Single and double replacements in a minibinder against an ASCH domain protein

The starting design is a helical minibinder of 67 residues, set against loops and strands of an ASCH domain-containing protein from Bacillota.

Target sequence: MESTVKVLSLKEPWASLIAFGPKRIETRSWRTRYRGPLYIHASAARPSRSDPHIRELSELLPGREPACGLILCRCLLTGCVPMDEEFLSSMTDPTERLCGEYAPGRFAWLLGDVQVLSEPVPAKGRLGIWTFTLPDSQL

Starting binder sequence: SELEREFERILRRVDNDELDDQEFEREARRLFRKFPRRTIRALARRGLSRTDNESLKFAYRFMIRNA

This is the structural model for those sequences.
């Protein structure tokens, strides 16, 4: 039995920061009305090891290699909040701020209930929230 | 036209899964700065009506909303 699931692609290390690390807010320039199960896909792009920001993020994932091209985890998309002045002044968590881009006009996607897949699933990434068919053993 | 060629080049890369969201956004905003926004929206609306590809739909909707 197979089910169609909703997937969001992120570059490494941000995808791994959700699956294996502390990241629970995804930041985007666009909003969504979708709420519910959301699978996190690490896109094929490999992170630059010479980039100081990438190195800093990688310290939150000690001993892990980039998981490019794989669906890593399932989570629950519980909210999508515009980053107005009130939100930006109240969201002071330094780890979340390191893991995202917080600026007026952007949106905070609130993620919970992160469950790492027992076996990562190879998939080619797509823009936006996209659909993919998974066997029920991976749901 | 130059706009049409640049527009099609970006969308071809979307269709081929060569761009992530951030890369696509940068390319789209380059178009928005260089060409008339009303024309970009018109091209995007036409494209949206002609595709079932989910990445292309996302890209066209983004341009309609943000141009």
């Amino acid at each position: 039995m197979e089910s169609t699931v909703k997937v969001l692609s992120l570059k490494e290390p941000w995808a791994s920061l959700i699956a294996f690390g502390p990241k629970r807010i995804e930041t985007r320039s666009w909003r969504t009305r979708y709420r519910g199960p959301l699978y996190i896909h690490a896109s094929a792009a490999r992170p630059s090891r010479s980039d100081p920001h990438i190195r800093e993020l990688s310290e939150l994932l000690p001993g892990r290699e980039p998981a490019c091209g794989l669906i890593l985890c399932r989570c629950l998309l519980t909210g999508c909040v515009p980053m107005d002045e009130e939100f930006l002044s109240s969201m002071t968590d330094p780890t979340e701020r390191l893991c995202g881009e917080y600026a007026p006009g952007r949106f905070a996607w609130l993620l919970g209930d992160v469950q790492v897949l027992s076996e990562p699933v190879p998939a080619k990434g797509r823009l936006g929230i996209w659909t993919f068919t998974l066997p029920d053993s991976q749901l | 036209s130059e706009l049409e060629r640049e527009f099609e080049r970006i969308l071809r890369r979307v269709d081929n899964d060569e761009l992530d969201d951030q890369e696509f956004e940068r390319e789209a905003r380059r178009l928005f700065r260089k060409f008339p926004r009303r024309t970009i929206r018109a091209l995007a609306r036409r494209g949206l009506s002609r595709t079932d590809n989910e990445s292309l739909k996302f890209a066209y909707r983004f341009m309609i909303r943000n141009a």

The binder's V14, D21, F24, S55 and F58 gather around L127, a loop residue of the target. Nearby, binder D20 and E23 form salt bridges with target K11, and binder D21 forms one with target R28. Binder D17 lies against target K124, while binder E25 hydrogen-bonds to target S29.

All structures here are computed, so every effect on binding is a prediction, not a measurement. Each step makes replacements in the reference, meaning the best binder so far, which is initially the starting design.

1. Q: Loop residue D17 touches target K124, and S55 in helix 4 rests on target L127 and hydrogen-bonds to its backbone. What do D17E and S55Y do together?

A: Predicted affinity is lower. E17 adds a hydrogen bond to the backbone of target G125, and the backbone of binder D15 gains one to target K124. Y55, however, gives up L127 for target K124 and R126. Losing that hold may outweigh the gains, though neither replacement is isolated.

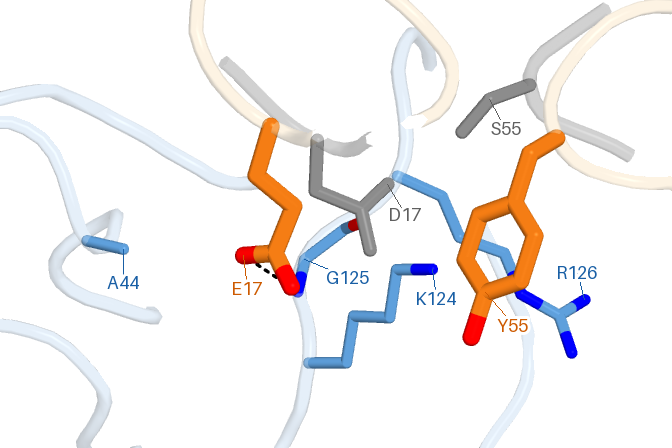
D17E and S55Y near target K124, G125 and R126, with the old binder laid onto the new pose, old side chains in gray, new ones in orange and target residues in blue. Each close-up shows one of several predicted models, with close polar atoms joined by dashes; the text counts only contacts that most of the models share.

2. Q: V14 in helix 1 contacts target L127, and E25 in helix 2 hydrogen-bonds to target S29. How does the binder fare with V14L and E25L?

A: It is far less likely to bind, by the model, and no reliable placement emerges. Leucine cannot make the glutamate's side-chain hydrogen bond, and extra bulk at position 14 might crowd L127. Either could be responsible.

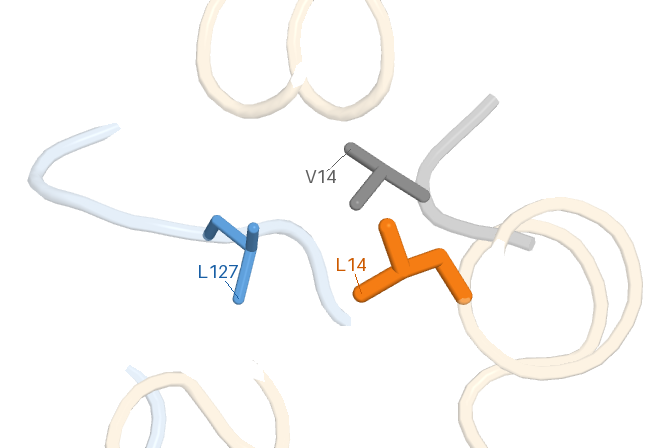
V14L beside target L127.

3. Q: Loop residue D20 pairs with target K11, while F58 in helix 4 lies against target W30, L127 and G128. What follows from D20E with F58S?

A: The pair underperforms in silico. E20 still touches K11 but lacks the salt bridge, and S58 makes no lasting contact with the target. Removing the ring from a hydrophobic patch is a plausible cause, but the two effects cannot be separated.

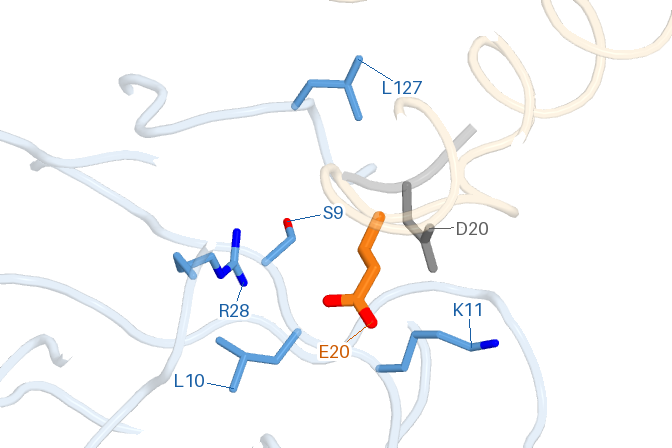
D20E with target K11, R28 and L127.

4. Q: What happens when D20K alone reverses the charge of the aspartate paired with target K11?

A: The replacement is predicted to be harmful. The model cannot place this binder with confidence, so its contacts are unknown. A lysine facing another lysine probably introduces repulsion.

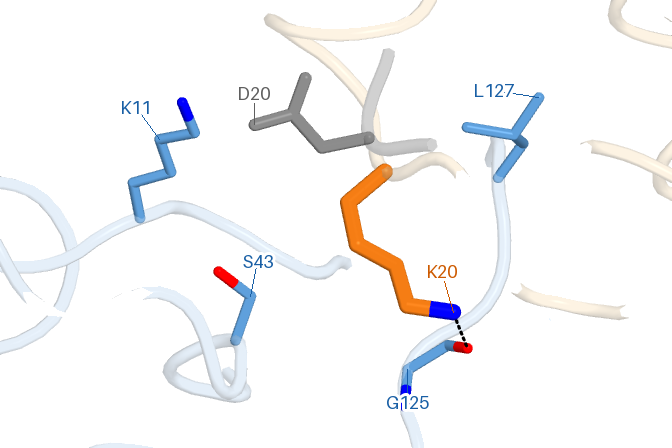
D20K with target K11, S43 and L127.

5. Q: F58Y adds a hydroxyl to the ring that meets target W30, L127 and G128. How does it compare with the reference?

A: It has lower predicted affinity. Y58 keeps L127 and G128 but loses W30, and binder S55 no longer rests against L127, although the backbone of binder D15 gains a hydrogen bond to target K124. Accommodating the polar hydroxyl may shift the ring and loosen the fit around it.

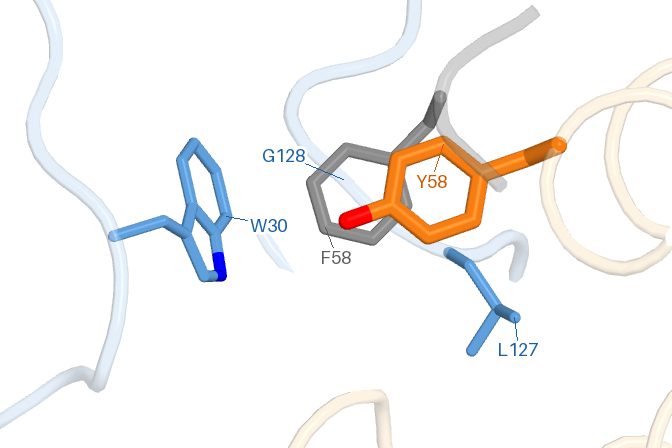
F58Y among target W30, L127 and G128.

6. Q: Neither E54 nor K57, both in helix 4, is in steady contact with the target. What is the effect of E54Q with K57R?

A: Predicted affinity is higher, and the design with both replacements becomes the reference. Q54 lies against target W130 and hydrogen-bonds to the backbone and side chain of target T131, while R57 finds no regular partner. The neutral amide, which can both donate and accept hydrogen bonds, offers a possible explanation, but this step alone cannot assign credit.

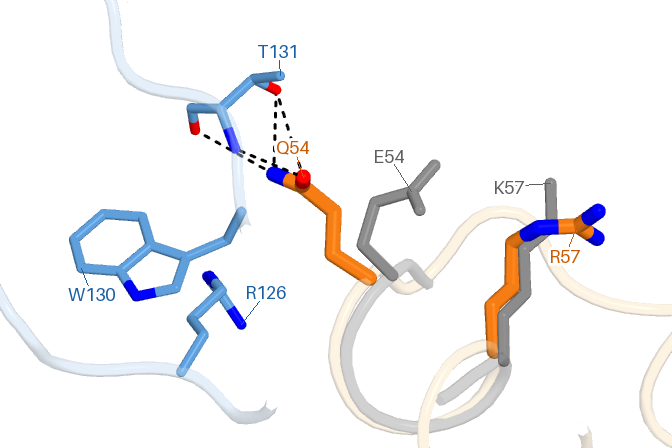
E54Q and K57R with target R126, W130 and T131.

7. Q: D21 in helix 2 forms a salt bridge with target R28, touches target L127 and hydrogen-bonds to the backbone of target G128. What does D21K do?

A: By the model, binding becomes much less likely, and no dependable arrangement of the complex appears. Lysine presumably turns the attraction to R28 into repulsion, and its charged amine cannot accept a hydrogen bond.

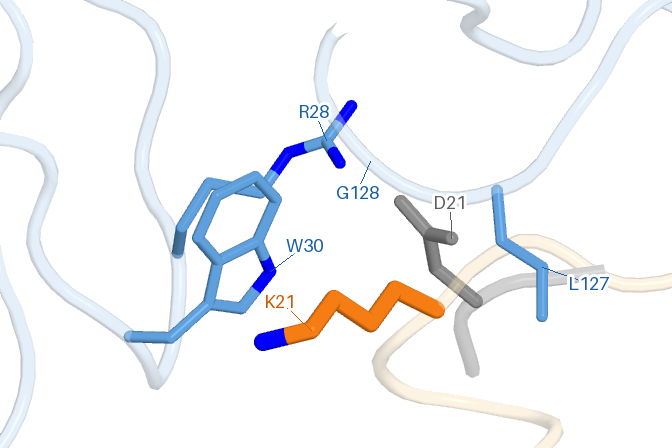
D21K with target R28, W30, L127 and G128.

8. Q: D21T puts a small, neutral side chain where the aspartate meets target R28, L127 and G128. How does it do?

A: It underperforms the reference in silico. T21 only grazes those residues and target W30, with neither the salt bridge nor the backbone hydrogen bond. This suggests that avoiding positive charge is insufficient here, and that R28 favors an acidic partner.

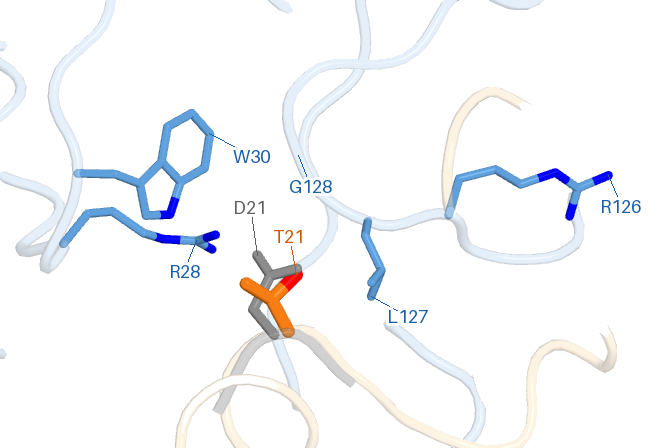
D21T near target R28, W30, L127 and G128.

9. Q: Q54 engages target W130 and T131, and S55 hydrogen-bonds to the backbone of target L127. What comes of Q54I with S55F?

A: Together they are predicted to be very harmful, and the binder's position becomes uncertain. Both new side chains lack hydrogen-bonding groups, and phenylalanine may be too large for the serine's place. How the loss divides between them is unknown.

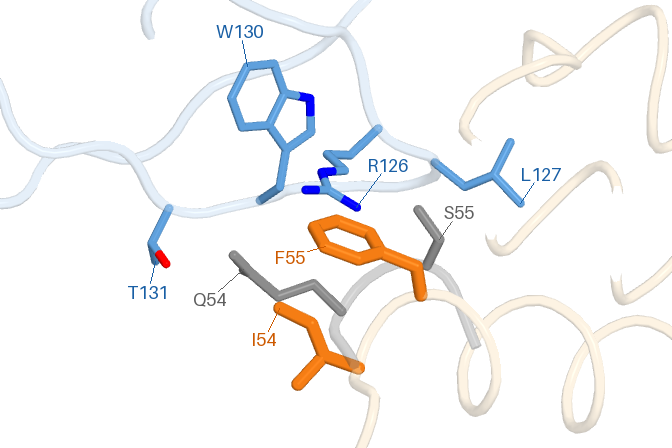
Q54I and S55F with target R126, L127, W130 and T131.

10. Q: D20M exchanges the salt-bridge partner of target K11 for a flexible, uncharged residue. What is the result?

A: The replacement is predicted to be harmless, but it brings no clear gain and is not kept. M20 leaves K11 and settles against target S9 and S43. The salt bridge therefore seems dispensable, perhaps because the new packing compensates for it.

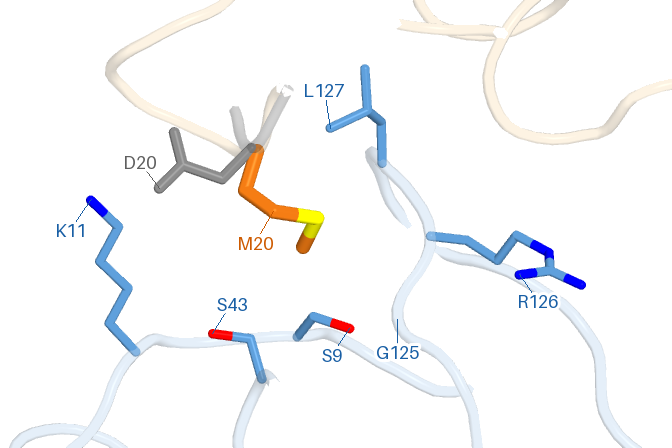
D20M with target S9, K11 and S43.

11. Q: S55 sits against target L127 and bonds to its backbone. How does the design respond to S55D?

A: It is less likely to bind, by the model. D55 retains both interactions and also touches target R126, while binder F62 reaches target W30. However, binder V14 and F24 lose L127, and binder D21 loses its hydrogen bond to target G128. The larger, charged side chain seems to be accommodated at the expense of the surrounding interface.

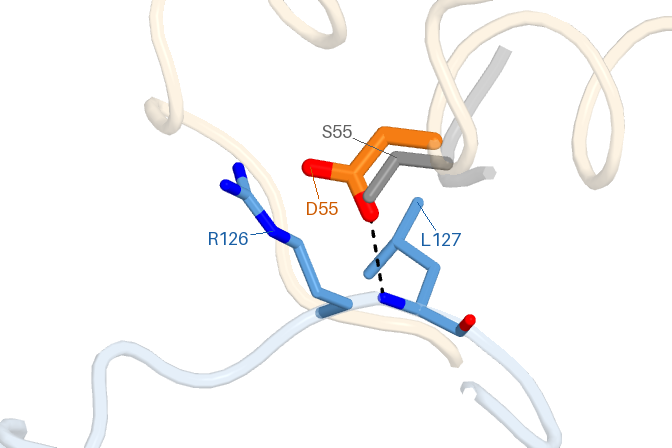
S55D beside target R126 and L127.

12. Q: D21E lengthens the acid that contacts target R28, L127 and G128 by one methylene. What does that do to the prediction?

A: This design outperforms the reference in silico and takes its place. E21 keeps the salt bridge, lies along R28 and target W30, and hydrogen-bonds to W30. Its predecessor's contacts with L127 and G128 disappear, as does that of binder F24 with L127. The extra reach probably repays these losses by engaging R28 and W30 together.

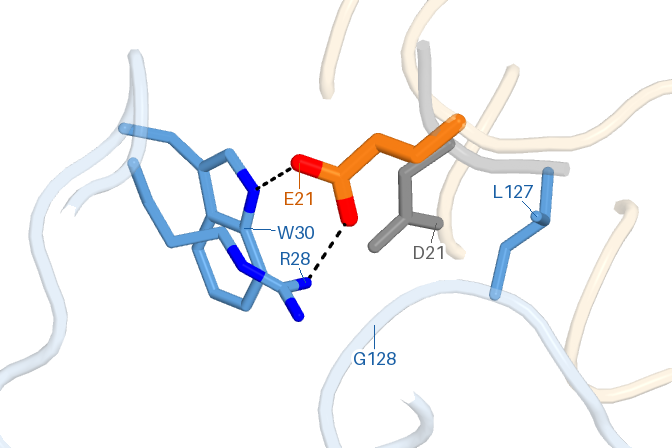
D21E among target R28, W30, L127 and G128.

13. Q: The binder's L11, in helix 1, has no persistent contact with the target. What does L11M change?

A: Predicted affinity is about the same, and the reference keeps its leucine. M11 also stays out of the interface, so an exchange between similar hydrophobic residues presumably matters little there.

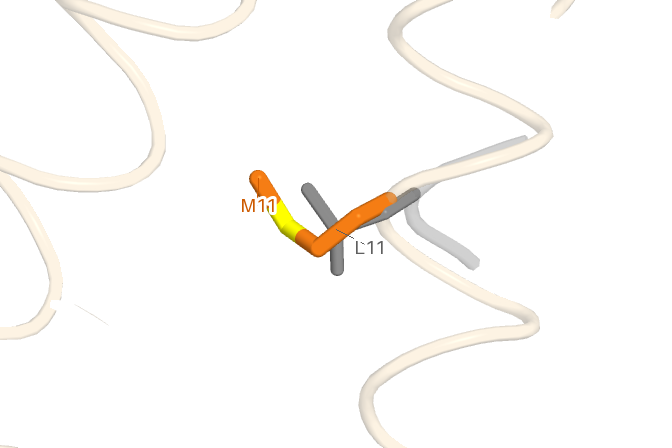
L11M, with no target residue close enough to be drawn.

14. Q: Q54 rests on target W130 and hydrogen-bonds to target T131. What happens when Q54E restores the original glutamate?

A: Predicted affinity is far lower. Yet E54 keeps those contacts and adds a salt bridge with target R126, and binder F24 regains target L127, so the contacts do not explain the loss. One possibility is the cost of stripping water from a charged group beside W130. Because binder R57 is unchanged, the comparison supports glutamine's role in step 6.

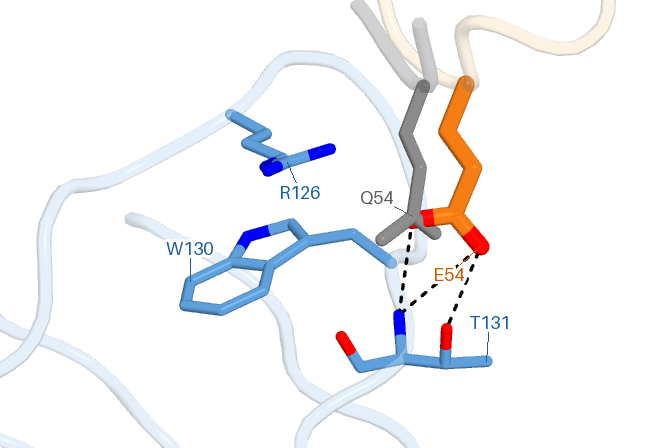
Q54E with target R126, W130 and T131.

15. Q: F62 in helix 4 just brushes target S29. How does the larger ring of F62W fare?

A: It performs about as well as the reference in silico and is not carried forward. W62 hydrogen-bonds to S29 and leans on target W30. These contacts bring no evident benefit, possibly because they lie at the edge of the interface, where water competes for hydrogen bonds.

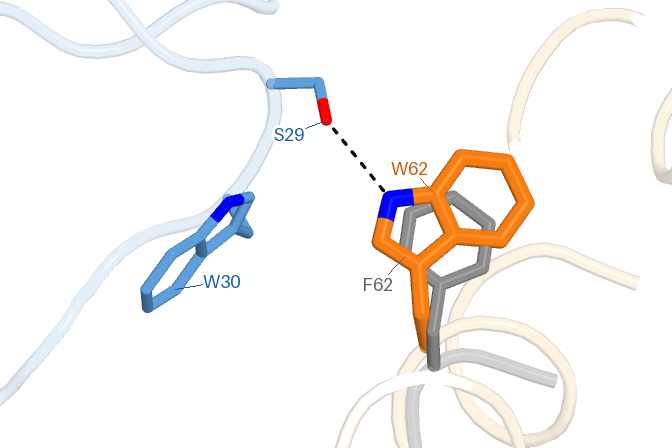
F62W beside target S29 and W30.

16. Q: D20 pairs with target K11, and F58 covers target W30, L127 and G128. What do D20Y and F58Y do in combination?

A: The model rates this binder much less likely to bind. Y20 trades the salt bridge for packing against target K11, S43 and A45, plus a hydrogen bond to the A45 backbone. Y58 keeps the ring's partners, binder E23 gains a salt bridge with K11, and binder F24 returns to L127. These contacts do not account for so large a drop. F58Y alone was unfavorable in step 5, but on a different reference, so the share due to D20Y is uncertain.

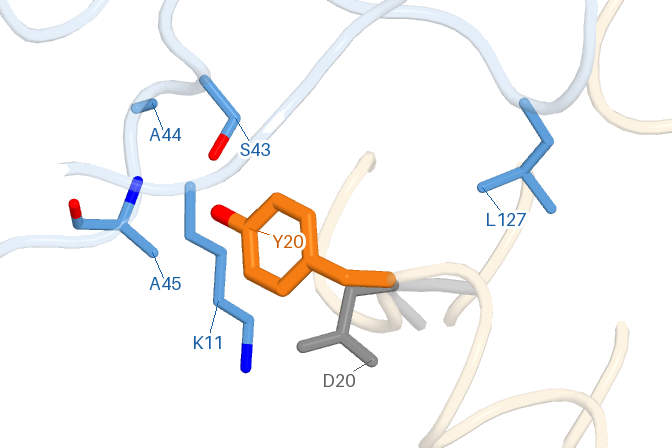
D20Y with target K11, S43 and A45.

17. Q: F58D puts a short acid in place of the ring against target W30, L127 and G128. What is the outcome?

A: The replacement is predicted to be severely harmful, and the model finds no trustworthy binding position. Aspartate probably leaves the hydrophobic patch uncovered while bringing a charge into unsuitable surroundings.

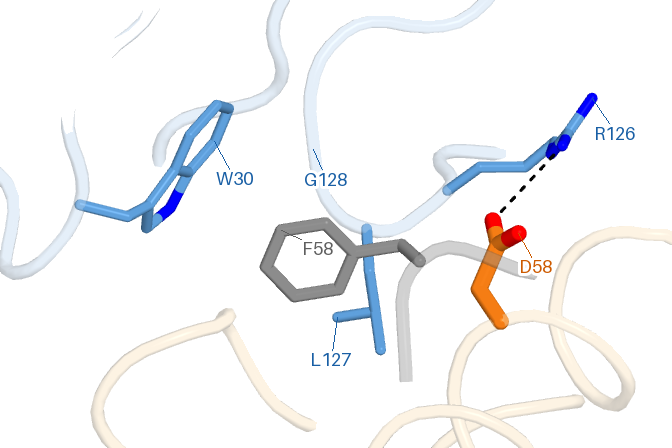
F58D with target W30, R126, L127 and G128.

The best design overall is the reference from step 12, which carries D21E, E54Q and K57R. Its predicted affinity is far higher than that of the starting design, and its interface is modeled with confidence.

Final binder sequence: SELEREFERILRRVDNDELDEQEFEREARRLFRKFPRRTIRALARRGLSRTDNQSLRFAYRFMIRNA

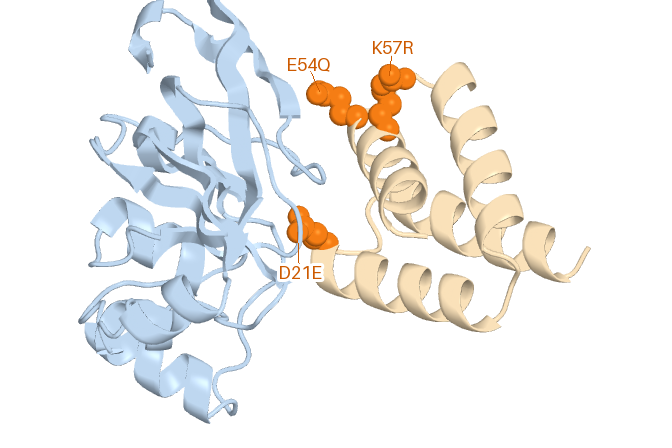
The whole final complex, with the target in pale blue, the binder in pale orange and the side chains from D21E, E54Q and K57R as orange spheres.

The predictions favor an interface built on binder positions 21, 54, 55 and 58. Position 21 does best with an acid long enough to engage both target R28 and W30. Position 54 favors neutral glutamine against target W130 and T131. Small, polar serine suits position 55, beside the backbone of target L127, and phenylalanine suits position 58, over target W30, L127 and G128.

Around this core, binder D17 and D20 form salt bridges with target K124 and K11, respectively, although methionine serves about equally well at position 20. Binder E25 keeps its hydrogen bond to target S29. Binder R65 lies near the like-charged target R31, a possible weakness that no step tests.

The predictions argue against lysine at binder position 20 or 21, threonine at 21, an acid at 54 or 55, and added polarity at 58. They also warn, through paired replacements only, against aromatic bulk at 55 and against leucines at 14 and 25 together. An extra salt bridge or hydrogen bond does not reliably raise predicted affinity, so each new contact is best judged by the fit of the whole interface.